# Designing a minibinder against a Bacillaceae DNA-entry nuclease

Target, DNA-entry nuclease from Bacillaceae: MRIRVDARTDKIVDGYEYDKFNRMRYHPDFHFKQGQKWTEEELEYLCMFFDYDDSRTLSFALGKTETVCQTKALSLKKTKMFEHYRNNHFRKMEG

Starting minibinder: HREIFRLIRFFYDILRILKQNLSPETKLEIIEFLVKEFASKHPEFKELIRRLIRFLEEAKNSKDPRKALEDIARESPELYREARRIYRRLRRRQ

Computed backbone of the complex, before any changes:
């Protein structure tokens, strides 16, 4: 990507583009895994936290845009795999 | 309780970013955003994460992102474990 809207440190909000629904457009620094395949651990993280709001920080943690994360979570919900990954992650966190 | 679960997620996110193959400057940019967003939404935890906030402020003053990341990487695993201990204690009461 040749063009980057980049505000140094304390100018993060000034350097970023958002769509009409206030979702951050692709930015290589925040969406550093955009286009890469999902790992099992990433799917577990996604399903664990998707329903707890704050899709923007979820997007930053996974390195994929909010749209990609939303699309994936909804797809998994259609196949029952959402609950599989979510329950697996809960069990790991509780030890 | 849901608030402590969000605290665990917050530290987990920082640990995930620290492990990425990204430049120190990019890691610090992402971590600063995560910390500012979390502190804004959860002022009840601001004292708990005050050292992380201080490291980010020092990084801007010293222009040394690598030192800030080293400090964050040293403290974040301990804070993550403490948050998990609190979570387990609360689960046992319920």
């Amino acid at each position: 990507m040749r063009i980057r809207v980049d505000a140094r440190t304390d100018k993060i909000v000034d350097g970023y583009e958002y769509d009409k629904f206030n979702r951050m457009r692709y930015h290589p620094d925040f969406h550093f895994k955009q286009g890469q395949k999902w790992t099992e651990e990433e799917l577990e993280y996604l399903c664990m936290f998707f329903d707890y709001d704050d899709s923007r920080t979820l997007s930053f943690a996974l390195g994929k845009t909010e749209t990609v994360c939303q699309t994936k979570a909804l797809s998994l919900k259609k196949t029952k795999m959402f609950e599989h990954y979510r329950n697996n992650h809960f069990r790991k966190m509780e030890g | 309780h849901r608030e402590i679960f969000r605290l665990i997620r917050f530290f987990y996110d920082i640990l995930r970013i620290l492990k990425q193959n990204l430049s120190p400057e990019t890691k610090l940019e992402i971590i600063e955003f995560l910390v500012k967003e979390f502190a804004s939404k959860h002022p009840e935890f601001k004292e708990l994460i005050r050292r992380l906030i201080r490291f980010l402020e020092e990084a801007k003053n010293s222009k040394d992102p690598r030192k800030a990341l080293e400090d964050i990487a040293r403290e974040s695993p301990e804070l993550y474990r403490e948050a998990r201990r609190i979570y387990r204690r609360l689960r046992r009461r319920q």

Every structure and outcome here came from computer prediction, with no laboratory measurement.

## Round 1: L22I and R84E

For this binder, L22I with R84E was predicted to be about binding-neutral. In a binder loop, Ile22 lay against target Phe32 just as leucine had, as one might expect of two hydrophobic isomers. On helix 4, binder Arg84 had rested on target Met93 and hydrogen-bonded to its backbone, whereas Glu84 only grazed it. That bond therefore seemed dispensable. Neither mutation was kept.

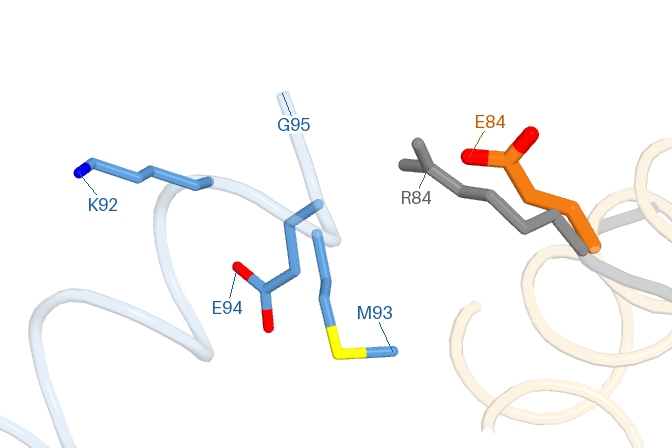
R84E beside target Lys92, Met93 and Glu94, with the old side chain in gray, the new one in orange and target residues in blue. Here and below, any dashes link polar atoms that lie close in one sampled model; the discussion ignores those that don't recur across predictions.

## Round 2: R2L

With R2L, recognition of the target was expected to continue essentially unaltered. Binder Arg2, at the start of helix 1, had no stable partner, and leucine merely brushed target Tyr52. A hydrophobic side chain generally pays off when it is buried, and this one probably lay too near the edge. The starting design remained the best so far.

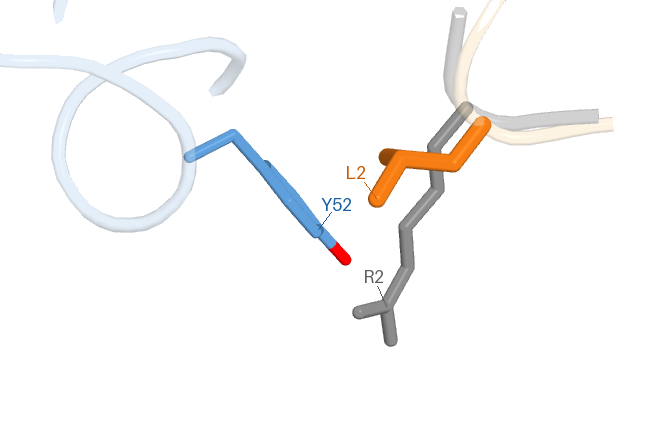
R2L with target Tyr52.

## Round 3: R16V

After R16V, the predicted affinity was lower. Binder Arg16, on helix 1, had formed a salt bridge with target Glu41, lain along target Tyr45 and hydrogen-bonded to the backbone of target Ala61. Valine has neither the reach nor the charged tip for these roles, which plausibly explained the loss, although the mutant could not be placed reliably on the target. Arg16 stayed.

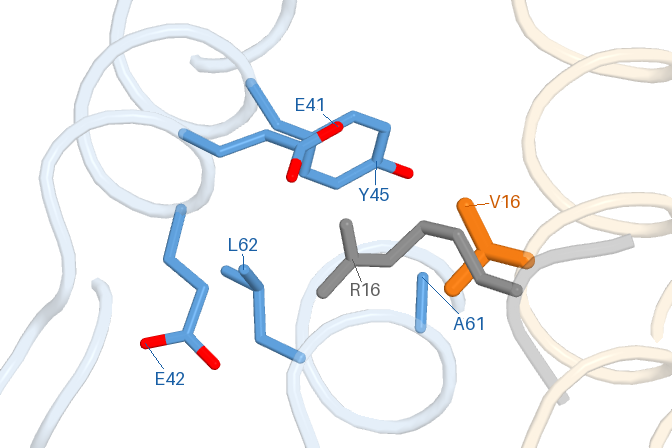
R16V among target Glu41, Glu42, Tyr45 and Ala61.

## Round 4: D13T and E37N

Together, D13T and E37N strongly favored binding in the prediction. On helix 1, binder Thr13 kept the hydrogen bond that aspartate had made to target Tyr45 but gave up the contact with target Ala61. On helix 2, binder Glu37 had sat near the like charge of target Asp54, and neutral Asn37 hydrogen-bonded to it instead.

The binder also shifted. Among other changes, its Arg9 reached target Tyr52, and its Tyr12 traded a hydrogen bond to target Glu41 for packing against target Phe49. Relief of charge repulsion was a likely reason for the gain, but the credit could not be divided between the mutations. Both were carried forward in the new best design so far.

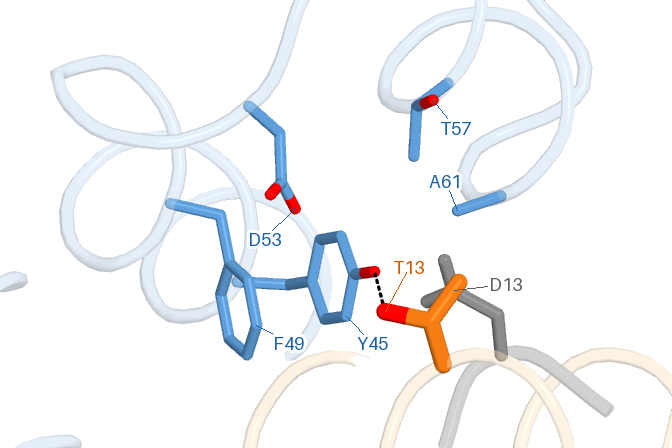
D13T with target Tyr45, Phe49, Asp53, Thr57 and Ala61.

## Round 5: F5I and Q20E

F5I with Q20E was predicted to hinder binding severely. Binder Phe5, on helix 1, had nestled against target Met48 and Met93, while the smaller isoleucine met target Phe90 instead. In the binder's loop, Glu20 kept glutamine's contact with target Phe32 and added a salt bridge to target Lys33. Methionines pack well around aromatic rings, so removing the ring may have hurt, but this pair could not show which mutation was responsible. Both were dropped.

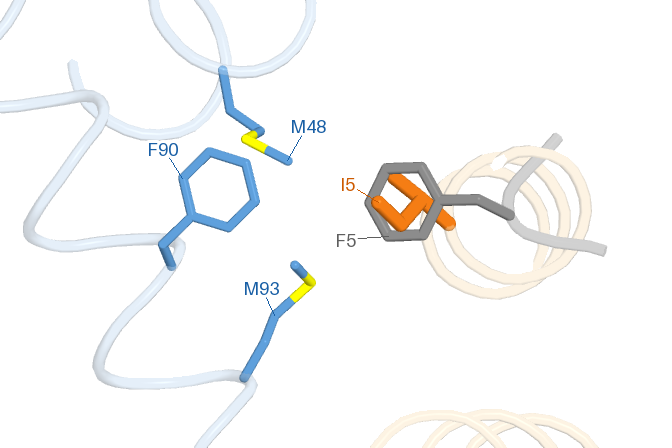
F5I near target Met48, Phe90 and Met93.

## Round 6: Q20E

With Q20E alone, recognition was expected to deteriorate sharply. Binder Glu20 again touched target Phe32 and paired with target Lys33. However, binder Arg16 now lay close to that same positive lysine and lost its packing against target Ala61, while binder Tyr12 left target Phe49. An exposed salt bridge often gains little over contact with water, and this one apparently came at the expense of packing elsewhere. Gln20 was retained, and the effect of F5I by itself remained unknown.

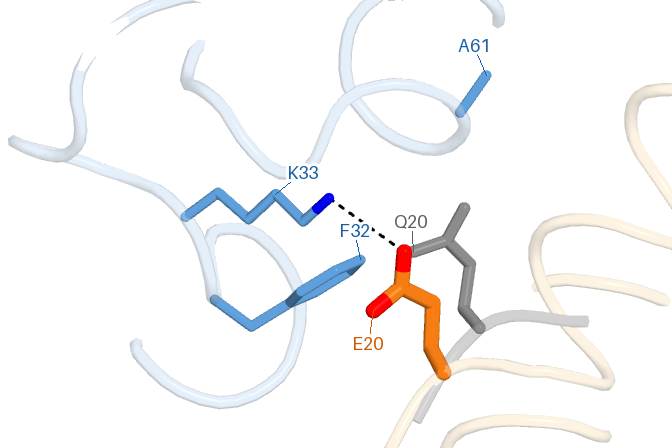
Q20E beside target Phe32, Lys33 and Ala61.

## Round 7: Y12F

After Y12F, the computed affinity was lower. On helix 1, binder Phe12 sat against target Tyr45, Phe49 and His89, just as tyrosine had. The result suggested that the hydroxyl group mattered, but the contacts did not show why. Tyr12 was kept.

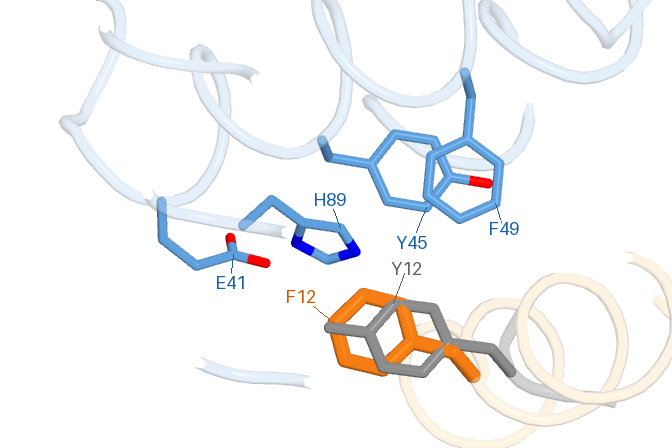
Y12F among target Glu41, Tyr45, Phe49 and His89.

## Round 8: I30W

I30W, on the binder's helix 2, strongly disfavored binding in the model. Binder Ile30 had fitted against target Phe30 and Phe60. The tryptophan variant gave no trustworthy bound arrangement, so its contacts could not be read. Its bulky double ring may have been too large for the space beside those phenylalanines. The mutation was discarded.

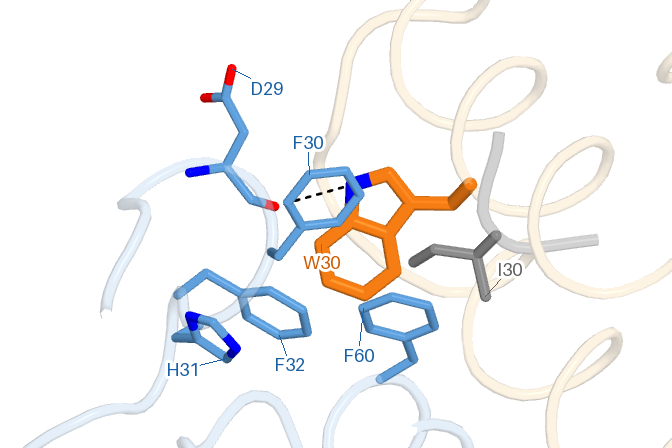
I30W with target Asp29, Phe30, Phe32 and Phe60.

## Round 9: R9L

For this binder, R9L was predicted to help binding. In the best design so far, binder Arg9 on helix 1 had leaned against target Phe49 and Tyr52 with no salt bridge to satisfy its charge. Leucine kept those contacts and added target Met93. Binder Phe5 moved off that methionine and, along with binder Arg6, met target Tyr52. A nonpolar side chain probably suited this greasy patch because it could be buried without stripping water from a charge. R9L joined D13T and E37N in the best design so far.

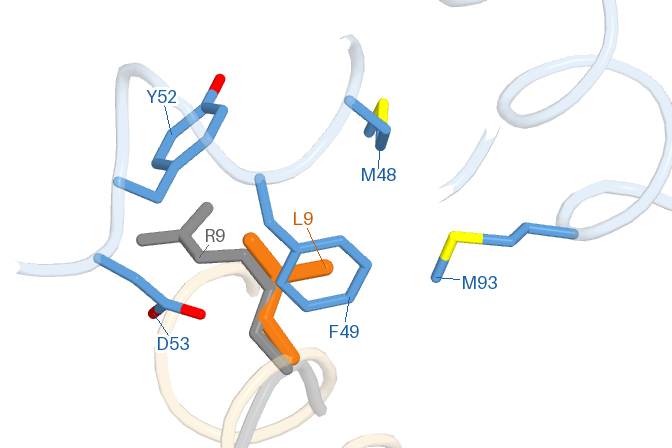
R9L among target Met48, Phe49, Tyr52, Asp53 and Met93.

## Round 10: S40E and R81E

With S40E and R81E, recognition was expected to stay much the same. Binder position 40 on helix 2 and position 81 on helix 4 made no lasting contact with the target before or after. Added negative charge seemed to be tolerated away from the interface, but it brought no benefit and was not kept.

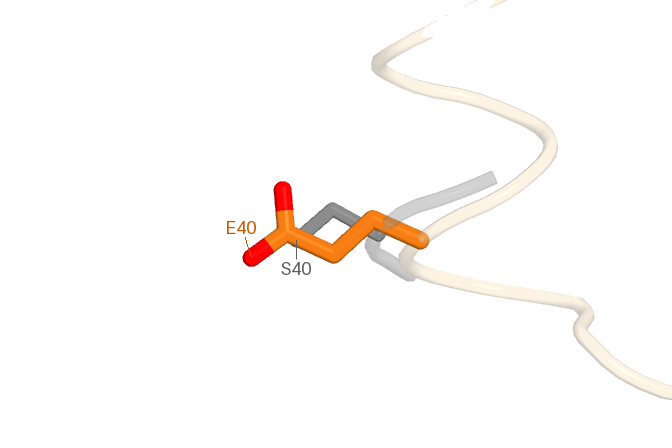
S40E, with no target residue near enough to be drawn.

## Round 11: I30L and F33L

After I30L and F33L, the modelled affinity was far lower. On helix 2, binder Leu30 preserved isoleucine's contacts with target Phe30 and Phe60. Binder Phe33 had covered target Arg56, Thr57 and Phe60, whereas leucine held on to only the last of these and met target Ile3, Asp14 and Phe30. A hydrogen bond from binder Tyr12 to target His89, present in the best design so far, also disappeared. Losing the broad aromatic face was a plausible cause, though neither mutation was tested alone. Both were rejected.

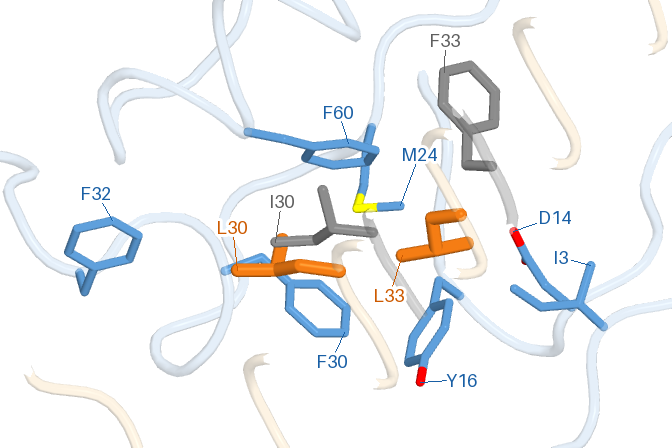
F33L and I30L with target residues including Ile3, Asp14, Phe30 and Phe60.

## Round 12: R84E

R84E on its own had a roughly neutral influence on predicted binding. As in round 1, binder Glu84 lost arginine's hydrogen bond to the backbone of target Met93 and only skimmed that residue. Since even a charge reversal made little difference, this helix 4 contact appeared peripheral. The best design so far kept Arg84.

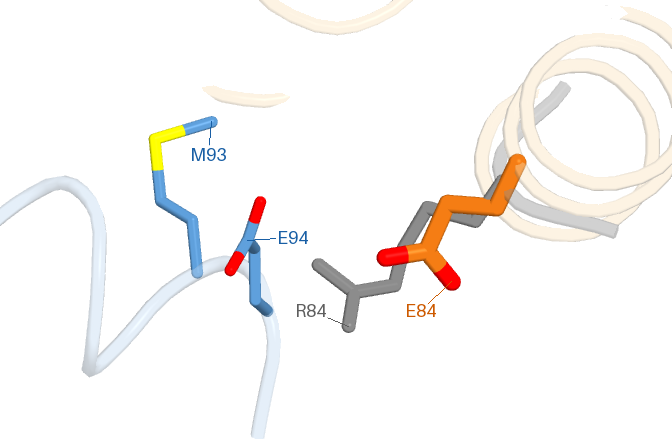
R84E next to target Met93 and Glu94.

## Round 13: F10Y and I86V

F10Y with I86V was computed to hinder binding greatly. Neither binder position 10 on helix 1 nor position 86 on helix 4 engaged the target steadily, before or after. Binder Arg6 lost its contact with target Tyr52, but that hardly explained so large a drop. The added hydroxyl or the smaller valine might have disturbed packing between the binder's own helices. Neither was adopted.

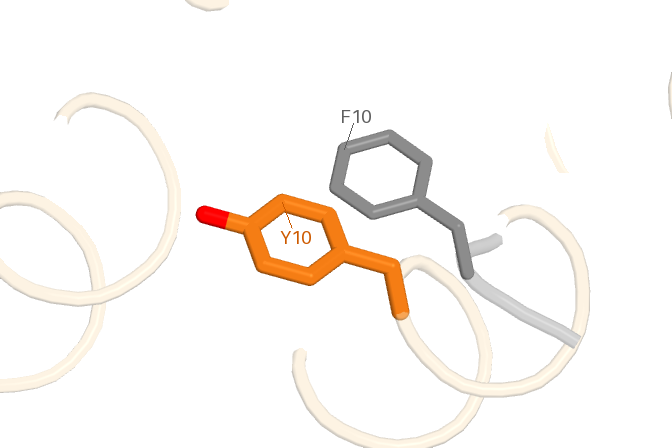
F10Y, with no target residue close enough to appear.

## Round 14: T13E

With T13E, recognition was predicted to deteriorate badly. Binder Glu13 kept threonine's hydrogen bond to target Tyr45 and added packing against target Tyr45 and Phe49, but its carboxylate came close to target Asp53. Binder Tyr12 also lost its hold on target His89. Repulsion and the disturbed neighbor probably outweighed the extra packing. This fitted round 4, where an acid had been removed from the same position, without proving that D13T drove that gain. Thr13 stayed.

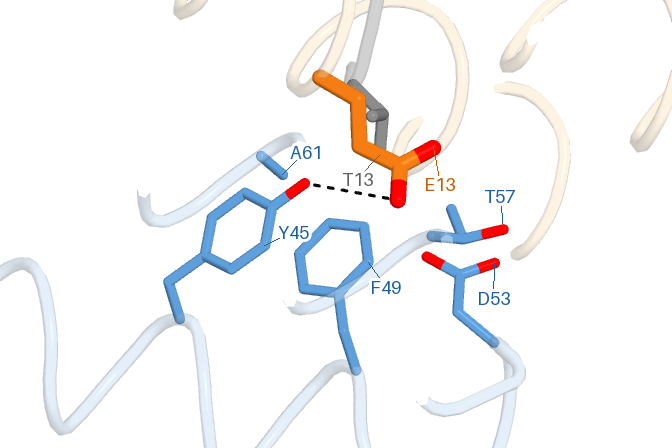
T13E among target Tyr45, Phe49, Asp53 and Thr57.

## Round 15: L9K

After L9K, the expected affinity was much lower. Binder Lys9 still touched target Phe49 and formed a salt bridge with target Asp53, but it abandoned leucine's contacts with target Tyr52 and Met93. Binder Tyr12 lost its hydrogen bond to target His89 as well. Leucine had now outperformed both arginine and lysine, suggesting that hydrophobic packing was worth more here than an ion pair. Leu9 was retained.

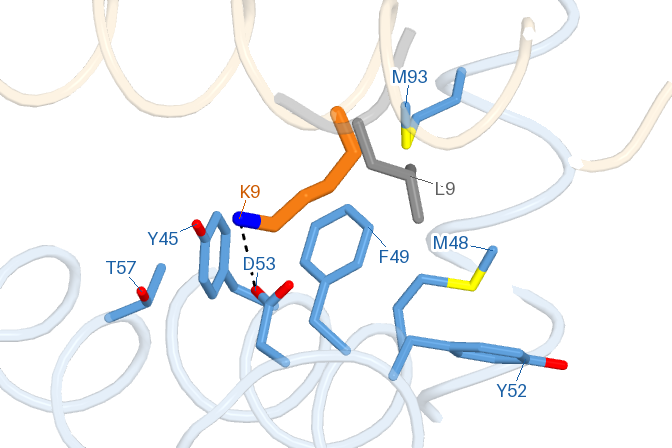
L9K with target Phe49, Tyr52, Asp53 and Met93.

## Round 16: Q20E and E32S

Q20E combined with E32S heavily disfavored modelled binding. Binder position 32, on helix 2, had no regular target partner as either glutamate or serine. Binder Glu20 once more bridged to target Lys33, binder Arg16 again lay near that lysine, and binder Tyr12 lost both its packing with target Phe49 and its hydrogen bond to target His89. The resemblance to round 6 pointed to Q20E, with no evident rescue by E32S. Both were set aside.

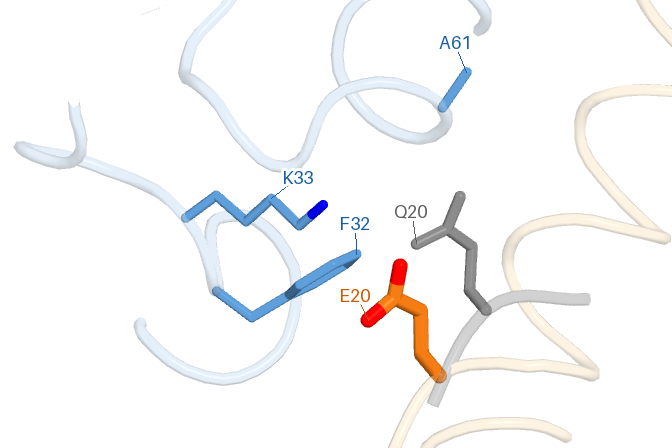
Q20E near target Phe32, Lys33 and Ala61.

## Round 17: L9A and I30F

For this binder, L9A with I30F was predicted to hinder binding severely. Binder Ala9 reached target Phe49 but no longer Tyr52 or Met93. Binder Phe30 touched target Phe30 but lost target Phe60, and nearby binder Thr26 came away from target Asp29 and Phe30. One site may have been underfilled and the other overfilled, though their shares of the loss could not be separated. Neither mutation was kept.

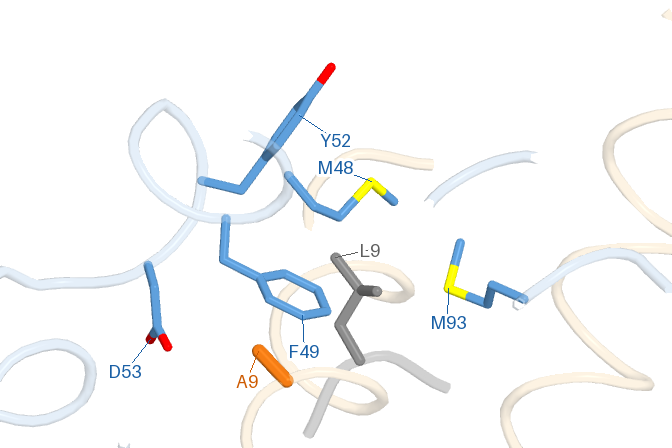
L9A among target Met48, Phe49, Tyr52 and Met93.

## The final design

The best design overall came from round 9 and carried R9L, D13T and E37N. It was predicted to bind far better than the starting design, and its interface was modelled with confidence.

Final sequence: HREIFRLILFFYTILRILKQNLSPETKLEIIEFLVKNFASKHPEFKELIRRLIRFLEEAKNSKDPRKALEDIARESPELYREARRIYRRLRRRQ

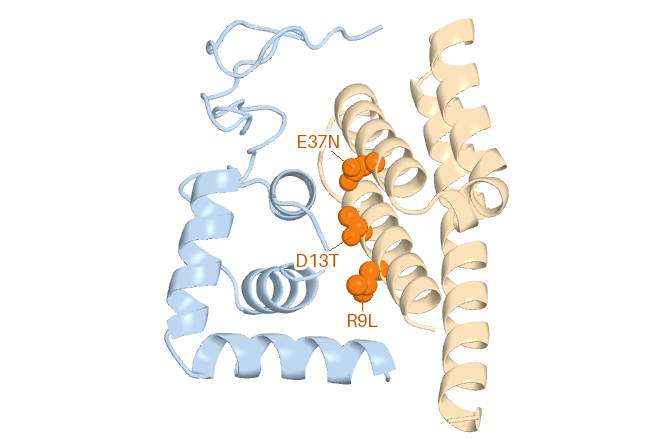
The whole final complex, with the target in pale blue, the binder in pale orange and the side chains changed by R9L, D13T and E37N as orange spheres.

## What the predictions favored for this target

On helix 1, the predictions favored hydrophobic and aromatic side chains against target Tyr45, Met48, Phe49, Tyr52 and Met93. Binder position 9 did best as leucine, with Phe5 packing alongside. Binder position 12 preferred tyrosine to phenylalanine, and its hydrogen bond to target His89 vanished in several much weaker predictions. Small, neutral threonine suited binder position 13, while position 16 appeared to need arginine's length and charge to reach target Glu41.

On helix 2, the favored design set binder Ile30 and Phe33 against the surface around target Phe30 and Phe60, and met target Asp54 with the binder's neutral Asn37 and positive Lys41. In the loop, uncharged binder Gln20 and Leu22 covered target Phe32. Binder positions 2, 22, 40, 81 and 84 tolerated the mutations tried.

The predictions argued against glutamate at binder positions 13 and 20, a positive charge at 9, valine at 16 and tryptophan at 30. Paired mutations also suggested caution in reshaping binder positions 30 and 33, or in altering 10 and 86 despite their lack of target contacts. Above all, they favored keeping the hydrophobic packing intact over gaining a salt bridge at its expense.